Q: The target is a DUF4913 domain-containing protein from Micromonosporaceae: MADPEEILTAEVAQLRLDYDTADARLYTLEGTVEELETLISNSGAQPAEAKTPAEVELRYPDLESWVVEHFSLIYARQHGGAYRWCAAWWDHPEAIVRLESLWRSWEHLRTQPLGIELWCRERLDHHQPLLMGQAGPFAACTPDRHIPTTDLITRPAPDGWWDPPRANPPTP

The starting minibinder is: SLSEEDFEKIKAIIRRFLAQDGKSPEEKEELFREGQRLLAFVADYLNSKRIREIRDIIFDFMQ

Predicted structure:
Amino acid sequence: MADPEEILTAEVAQLRLDYDTADARLYTLEGTVEELETLISNSGAQPAEAKTPAEVELRYPDLESWVVEHFSLIYARQHGGAYRWCAAWWDHPEAIVRLESLWRSWEHLRTQPLGIELWCRERLDHHQPLLMGQAGPFAACTPDRHIPTTDLITRPAPDGWWDPPRANPPTP
Amino acid sequence: SLSEEDFEKIKAIIRRFLAQDGKSPEEKEELFREGQRLLAFVADYLNSKRIREIRDIIFDFMQ
């Protein structure tokens, strides 16, 4: 069996390698973003105008425009395996809630330095697996077939159920 | 909007980024997501056709 000191030394060396690898990858990504920003700045290009010409600050005028023109194009995944999508996404209430949250936070963060990276890490990475995962709202759907979500079954609570607790047992 | 020459440069920059070698399957998945983030960064300056072109470049890398 290897000497405990030799095992620990090897583990420290591996941790150092892992850290250096991650650090180099982050540095390369940041450099690439700077290169793209410089190219765009030198080109004189302006961001595309919002979908409405009105005075709204939103880049997209509604959820559907953002899903169709932005989300579905950029964050596409192969269907099957771990990811599912439904063309009738708008007929899945949970999908609407998650996509609205993603869209609104995207609109807020896109104007901030490194905001898209933060949005990807803190919002997209959280919602996308829940939205598009095998247990998500699209679980029963295929690219060619929409199956609507069934409502959760409920019963009314008995009268008085929500009342504050009493000193004596409630009267039957 | 961006000239065709500038758009070709953007594509070349993204291809170069994705062409990093020596990657495990886990690291290739990370590069795929980083490619999507690069596309998201430039997307405001692109029309849908150009967005699809870069998306296809990112997908081809995963093959």

A: All structures and binding effects here are inferred by computation, not observed.

Q: What do R52→K and R55→A, in the binder's third helix, do in the first trial?

A: They are expected to hurt badly. R52 originally rests on target L73, while R55 only grazes that area. The variant has no reliable docking position, a larger effect than these modest contacts explain.

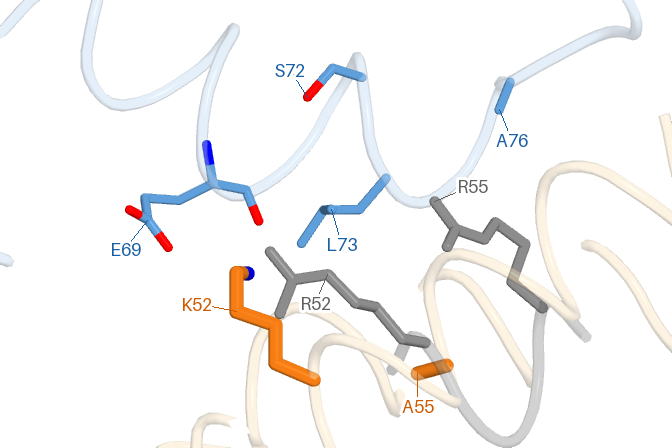
R52→K and R55→A overlaid on the earlier pose near target S72, L73 and A76, with old side chains gray, new ones orange and target residues blue. Throughout, dashed lines are the polar contacts of just the one model drawn; the description keeps to bonds found in a majority of the models.

Q: How about E30→N in helix 2, with D44→R in the following loop?

A: The predicted effect is negative. N30 settles against target R25. R44 keeps the backbone hydrogen bond to target A48 and reaches R110, but forfeits aspartate's salt bridge with target R59. Placing a positive charge beside that arginine may be the cost.

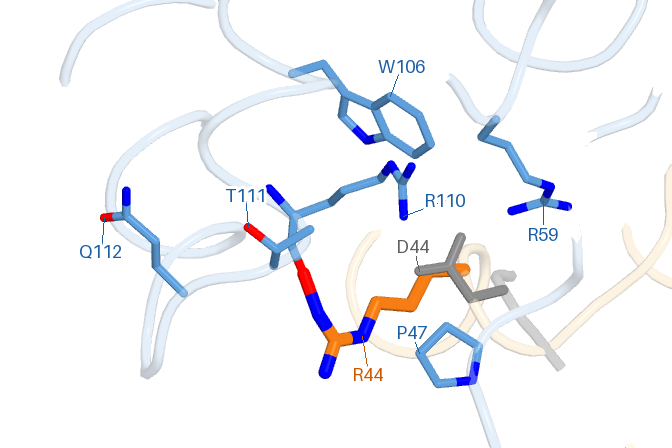
D44→R near target R59 and R110.

Q: And I10→N in helix 1, with E34→Y in helix 2?

A: This pair underperforms severely in silico, leaving the binder's placement uncertain. The mutations remove I10's hydrophobic contact with target L36 and L39 and the charge that pairs E34 with target R25. Either loss could matter.

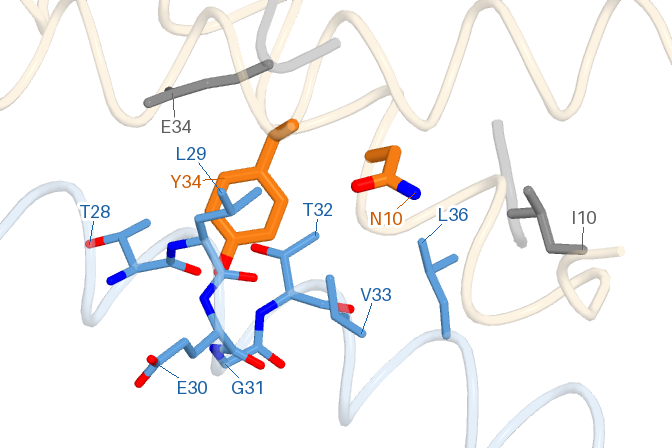
I10→N and E34→Y overlaid on the earlier pose near target L29, T32 and L36.

Q: What happens with A40→E and F41→V, neighbors in helix 2?

A: They are expected to help, and both enter the running best. Alanine scarcely reaches the target, whereas E40 hydrogen-bonds to its H70, Y75 and W106, whose polar ring groups suit a carboxylate. V41 keeps only target V33 from phenylalanine's wider contact. The new bonds plausibly drive the gain, though neither mutation appears alone.

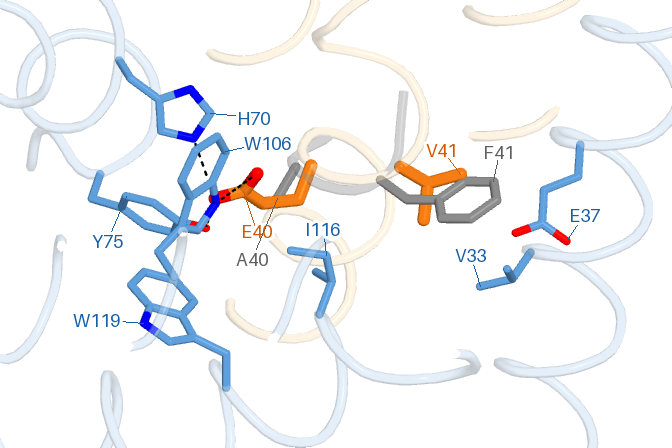
A40→E and F41→V among target V33, H70, Y75 and W106.

Q: What if those positions change again, to E40→S and V41→Y?

A: The variant is less likely to bind than the running best, by the model. Short S40 bonds to target Y75 but loses H70 and W106. Y41 adds a hydrogen bond to target E37 and contact with I116, apparently too little to compensate.

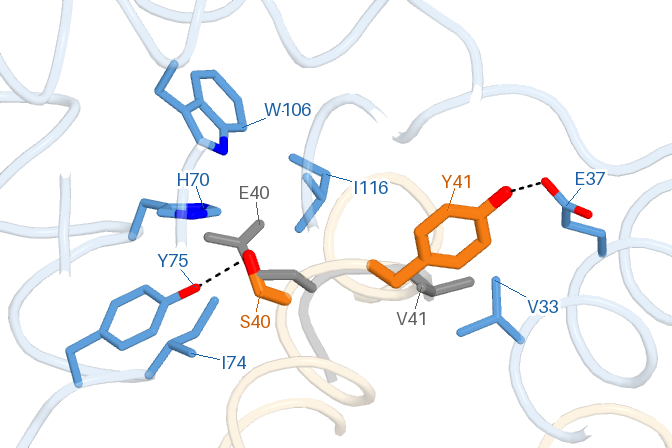
E40→S and V41→Y near target E37, H70, Y75 and W106.

Q: How do L2→R, near the binder's N-terminus, and L39→G, in helix 2, fare?

A: The predicted effect is strongly negative, and no dependable complex emerges. In the running best, binder L2 lies against target A45 and binder L39 against target I74. Both hydrophobic side chains go, and glycine may also loosen the helix.

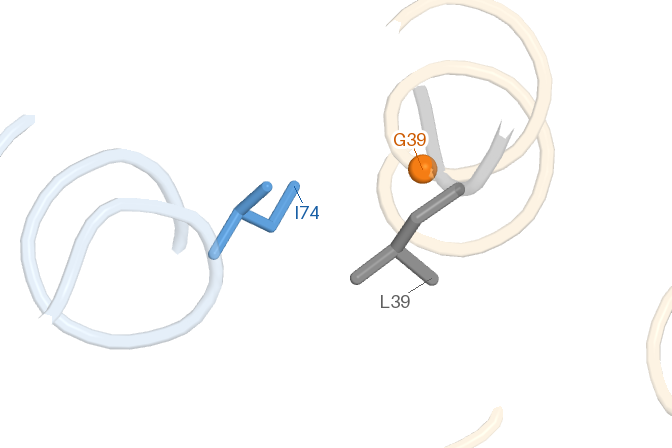
L39→G overlaid on the earlier pose beside target I74.

Q: What about L38→I in helix 2 and R55→L in helix 3?

A: They underperform in silico. Binder L38 spans target L29, T32, V33 and L36, while isoleucine reaches only L29 and T32. L55 gains contact with target L73 and I74. Isoleucine's earlier branching may fit less well, but either mutation could be responsible.

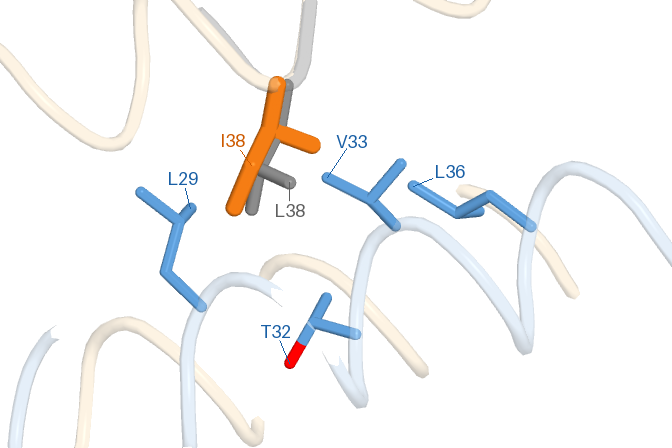
L38→I against target L29, T32, V33 and L36.

Q: What comes of E29→R, Q36→D, R37→K and L39→R, all in helix 2?

A: Together they are expected to hurt greatly. Beforehand, E29 pairs with target R77, Q36 rests on target Y75, R37 pairs with target E117 and D125, and L39 covers target I74. The variant cannot be placed with confidence, perhaps because one new arginine faces a like charge and the other a hydrophobic side chain.

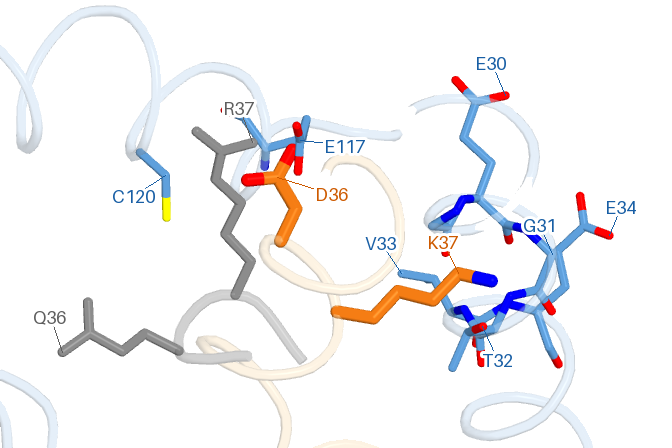
Q36→D and R37→K overlaid on the earlier pose near target V33, E117 and C120.

Q: And F17→L in helix 1, with L38→E in helix 2?

A: Binding becomes much less likely, by the model, with no trustworthy arrangement. Binder F17 and L38 both lean on target L29 and T32. The mutations shrink one side chain and charge the other, and burying a carboxylate on this largely nonpolar face is probably costly.

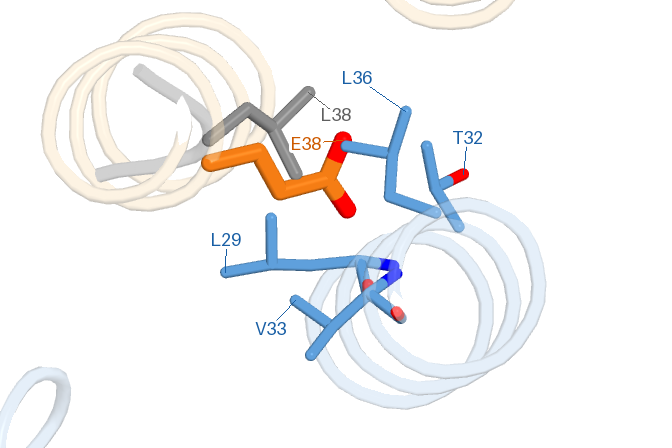
L38→E overlaid on the earlier pose near target L29, T32, V33 and L36.

Q: How does helix 2 take E40→M with V42→N?

A: The variant falls far short in silico and has no well-defined binding mode. Methionine cannot reproduce E40's hydrogen bonds, and asparagine puts a polar amide where V42 meets target L36 and I40. Both positions seem chemically mismatched.

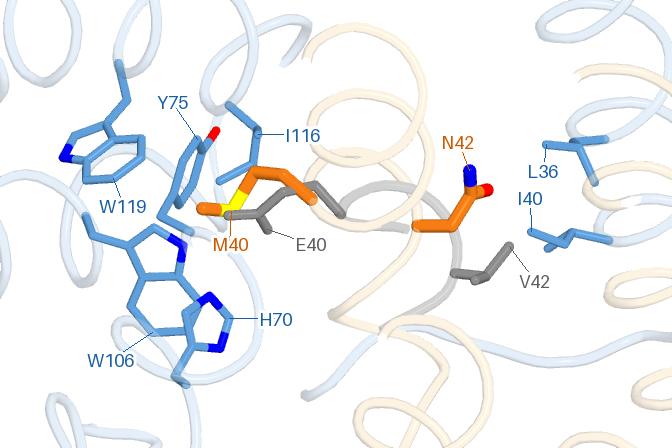
E40→M and V42→N near target L36, I40, H70, Y75 and W106.

Q: What do S1→T at the N-terminus and R33→G in helix 2 do?

A: The predicted effect is about neutral, so the running best stands. Residue 1 remains peripheral. Glycine gives up R33's salt bridge to target D125 and hydrogen bond to Q128, but also removes a positive charge near target R77. Binder E30 gains a salt bridge as binder E29 loses one, so these changes may cancel.

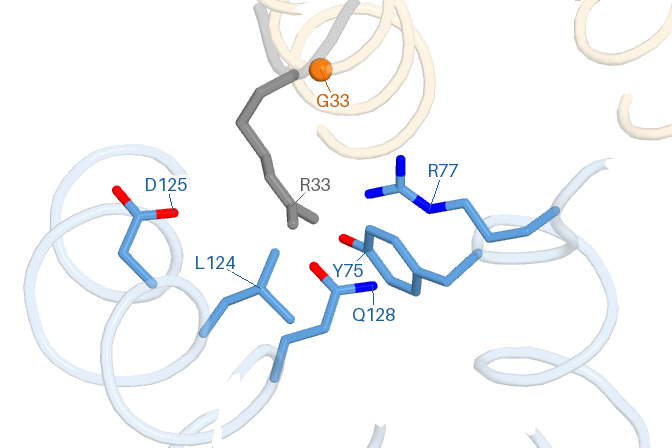
R33→G near target R77, D125 and Q128.

Q: What about F17→K in helix 1 and L38→Q in helix 2?

A: They are expected to hurt substantially, and the binder finds no convincing position. A charged and a polar side chain replace the hydrophobic pair covering target T28 through L36. Glutamine is neutral, so avoiding negative charge at position 38 does not by itself rescue changes to this pair.

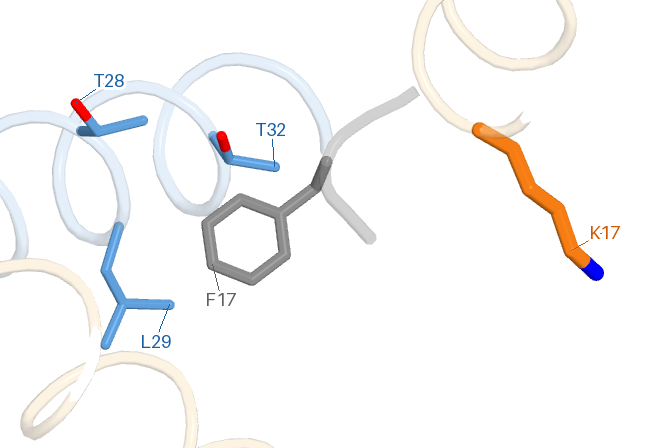
F17→K overlaid on the earlier pose near target T28, L29 and T32.

Q: How do R37→Y in helix 2 and F59→L in helix 3 compare with the running best?

A: They outperform it in silico and are carried forward. Tyrosine trades arginine's salt bridges to target E117 and D125 for contact with target L29, V33, I116 and E117. L59 makes less contact than phenylalanine does along target A76 to Q78. The likeliest gain is the new ring extending the hydrophobic interface, although its contribution is not isolated.

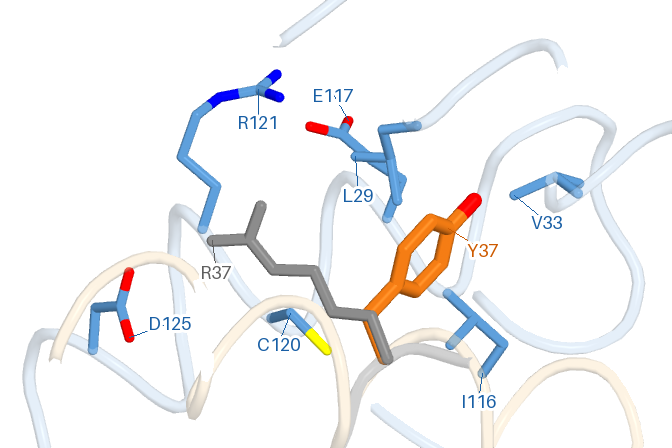
R37→Y among target L29, V33, I116 and E117.

Q: And I13→E in helix 1, with E27→L in helix 2?

A: The predicted effect is sharply negative, with the docking left unresolved. Binder I13 sits against target E35 and L36, so glutamate would face both a like charge and a nonpolar surface. Binder E27 only brushes target R25, making it the weaker suspect.

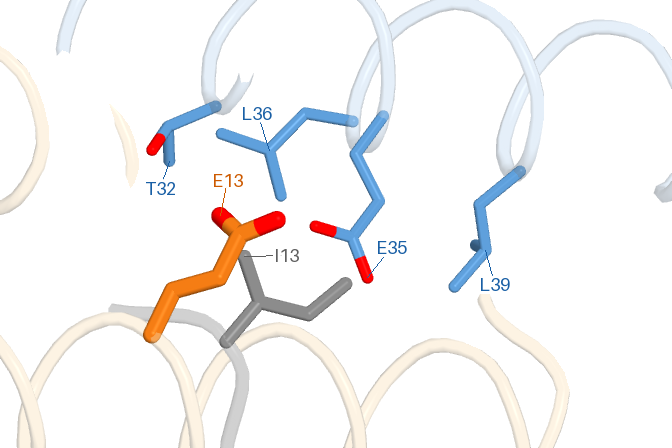
I13→E overlaid on the earlier pose near target E35 and L36.

Q: What follows from I10→V in helix 1, N47→S in the loop before helix 3, and S48→P and I58→L within helix 3?

A: This variant is more likely to bind, by the model, and becomes the running best. V10 preserves isoleucine's contact with target L36 and L39. Positions 47 and 58 stay clear of the target, and 48 still just skims target L73. The contacts do not explain the gain, though proline might steady the start of helix 3.

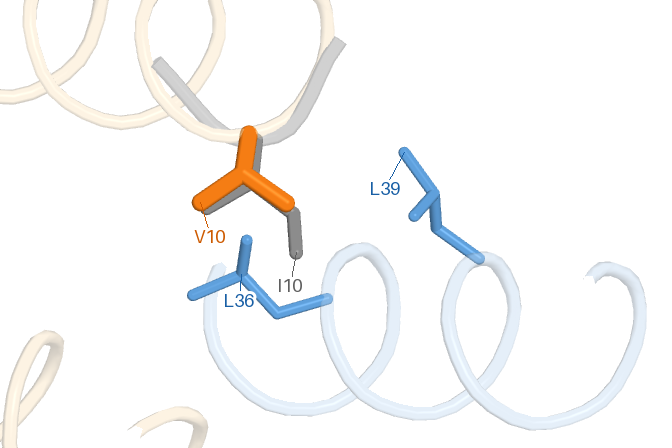
I10→V beside target L36 and L39.

Q: What about R33→M and L38→S in helix 2?

A: They underperform heavily in silico. M33 loses the salt bridge to target D125 and contact with C120, while little S38 hardly reaches the surface leucine covers. Since an earlier design tolerates glycine at 33, losing L38 is the more probable cause.

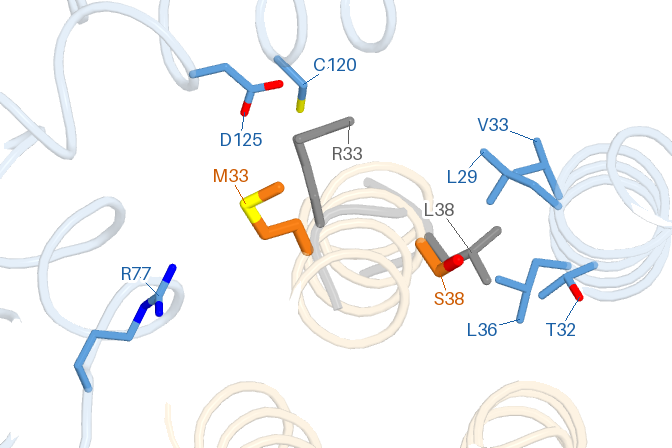
R33→M and L38→S near target L29, T32, L36 and D125.

Q: How do I13→V in helix 1 and R55→L in helix 3 fare?

A: They are expected to hurt considerably. V13 still meets target E35 and L36, but L55 loses arginine's hydrogen bond to the target L73 backbone and its contact with A76. The binder shifts, separating its V10 from target L39 and its R33 from target D125. Both variants carrying R55→L underperform, which casts suspicion on it without isolating it.

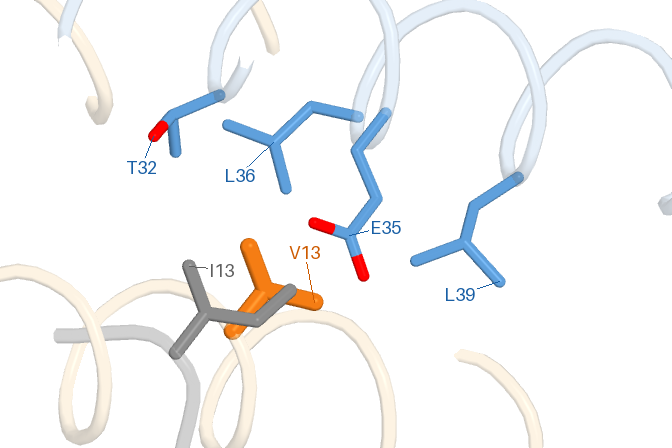
I13→V beside target E35 and L36.

Q: And D6→N in helix 1, with E40→Q in helix 2?

A: By the model, this variant is far less likely to bind. N6 loosens its contact with target L39. Q40 still hydrogen-bonds to target Y75 and W106, but no longer to H70. Glutamine is nearly glutamate's shape, so the carboxylate itself may matter, though the charge at position 6 disappears too.

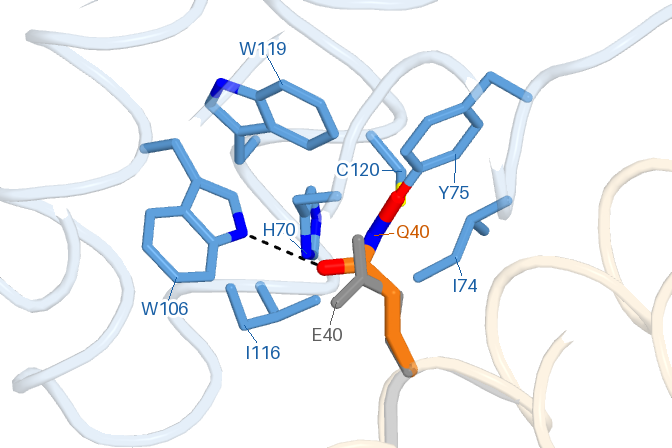
E40→Q near target H70, Y75 and W106.

Q: Which design is best overall?

A: The one combining I10→V, R37→Y, A40→E, F41→V, N47→S, S48→P, I58→L and F59→L. It far outperforms the start in silico and has a confidently predicted interface.

Its sequence is: SLSEEDFEKVKAIIRRFLAQDGKSPEEKEELFREGQYLLEVVADYLSPKRIREIRDILLDFMQ

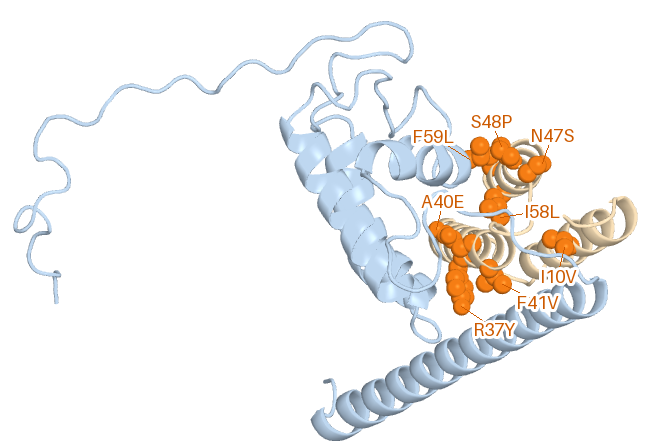
The final complex, with the target pale blue, the binder pale orange and side chains that differ from the start as orange spheres.

Q: What does this target want from a binder?

A: The predictions favor hydrophobic coverage of the target helix running through L29, V33, L36 and I40. Binder V10, I13, F17, L38 and V42 supply it, with aromatic Y37 bridging to target I116 and a small valine sufficing at 41. Binder L39 covers target I74, and Y45 rests on target I40 and the following loop.

They also favor specific polar partners on the binder: glutamate at 40 for target H70, Y75 and W106, aspartate at 44 for target R59, and arginine at 55 for the target L73 backbone. The salt bridges from binder positions 33 and 37 look more negotiable.

The predictions disfavor polar or charged residues at the hydrophobic positions, reshaping L38, and removing the charge at 40. Because every trial combines mutations, these position-by-position preferences remain inferences.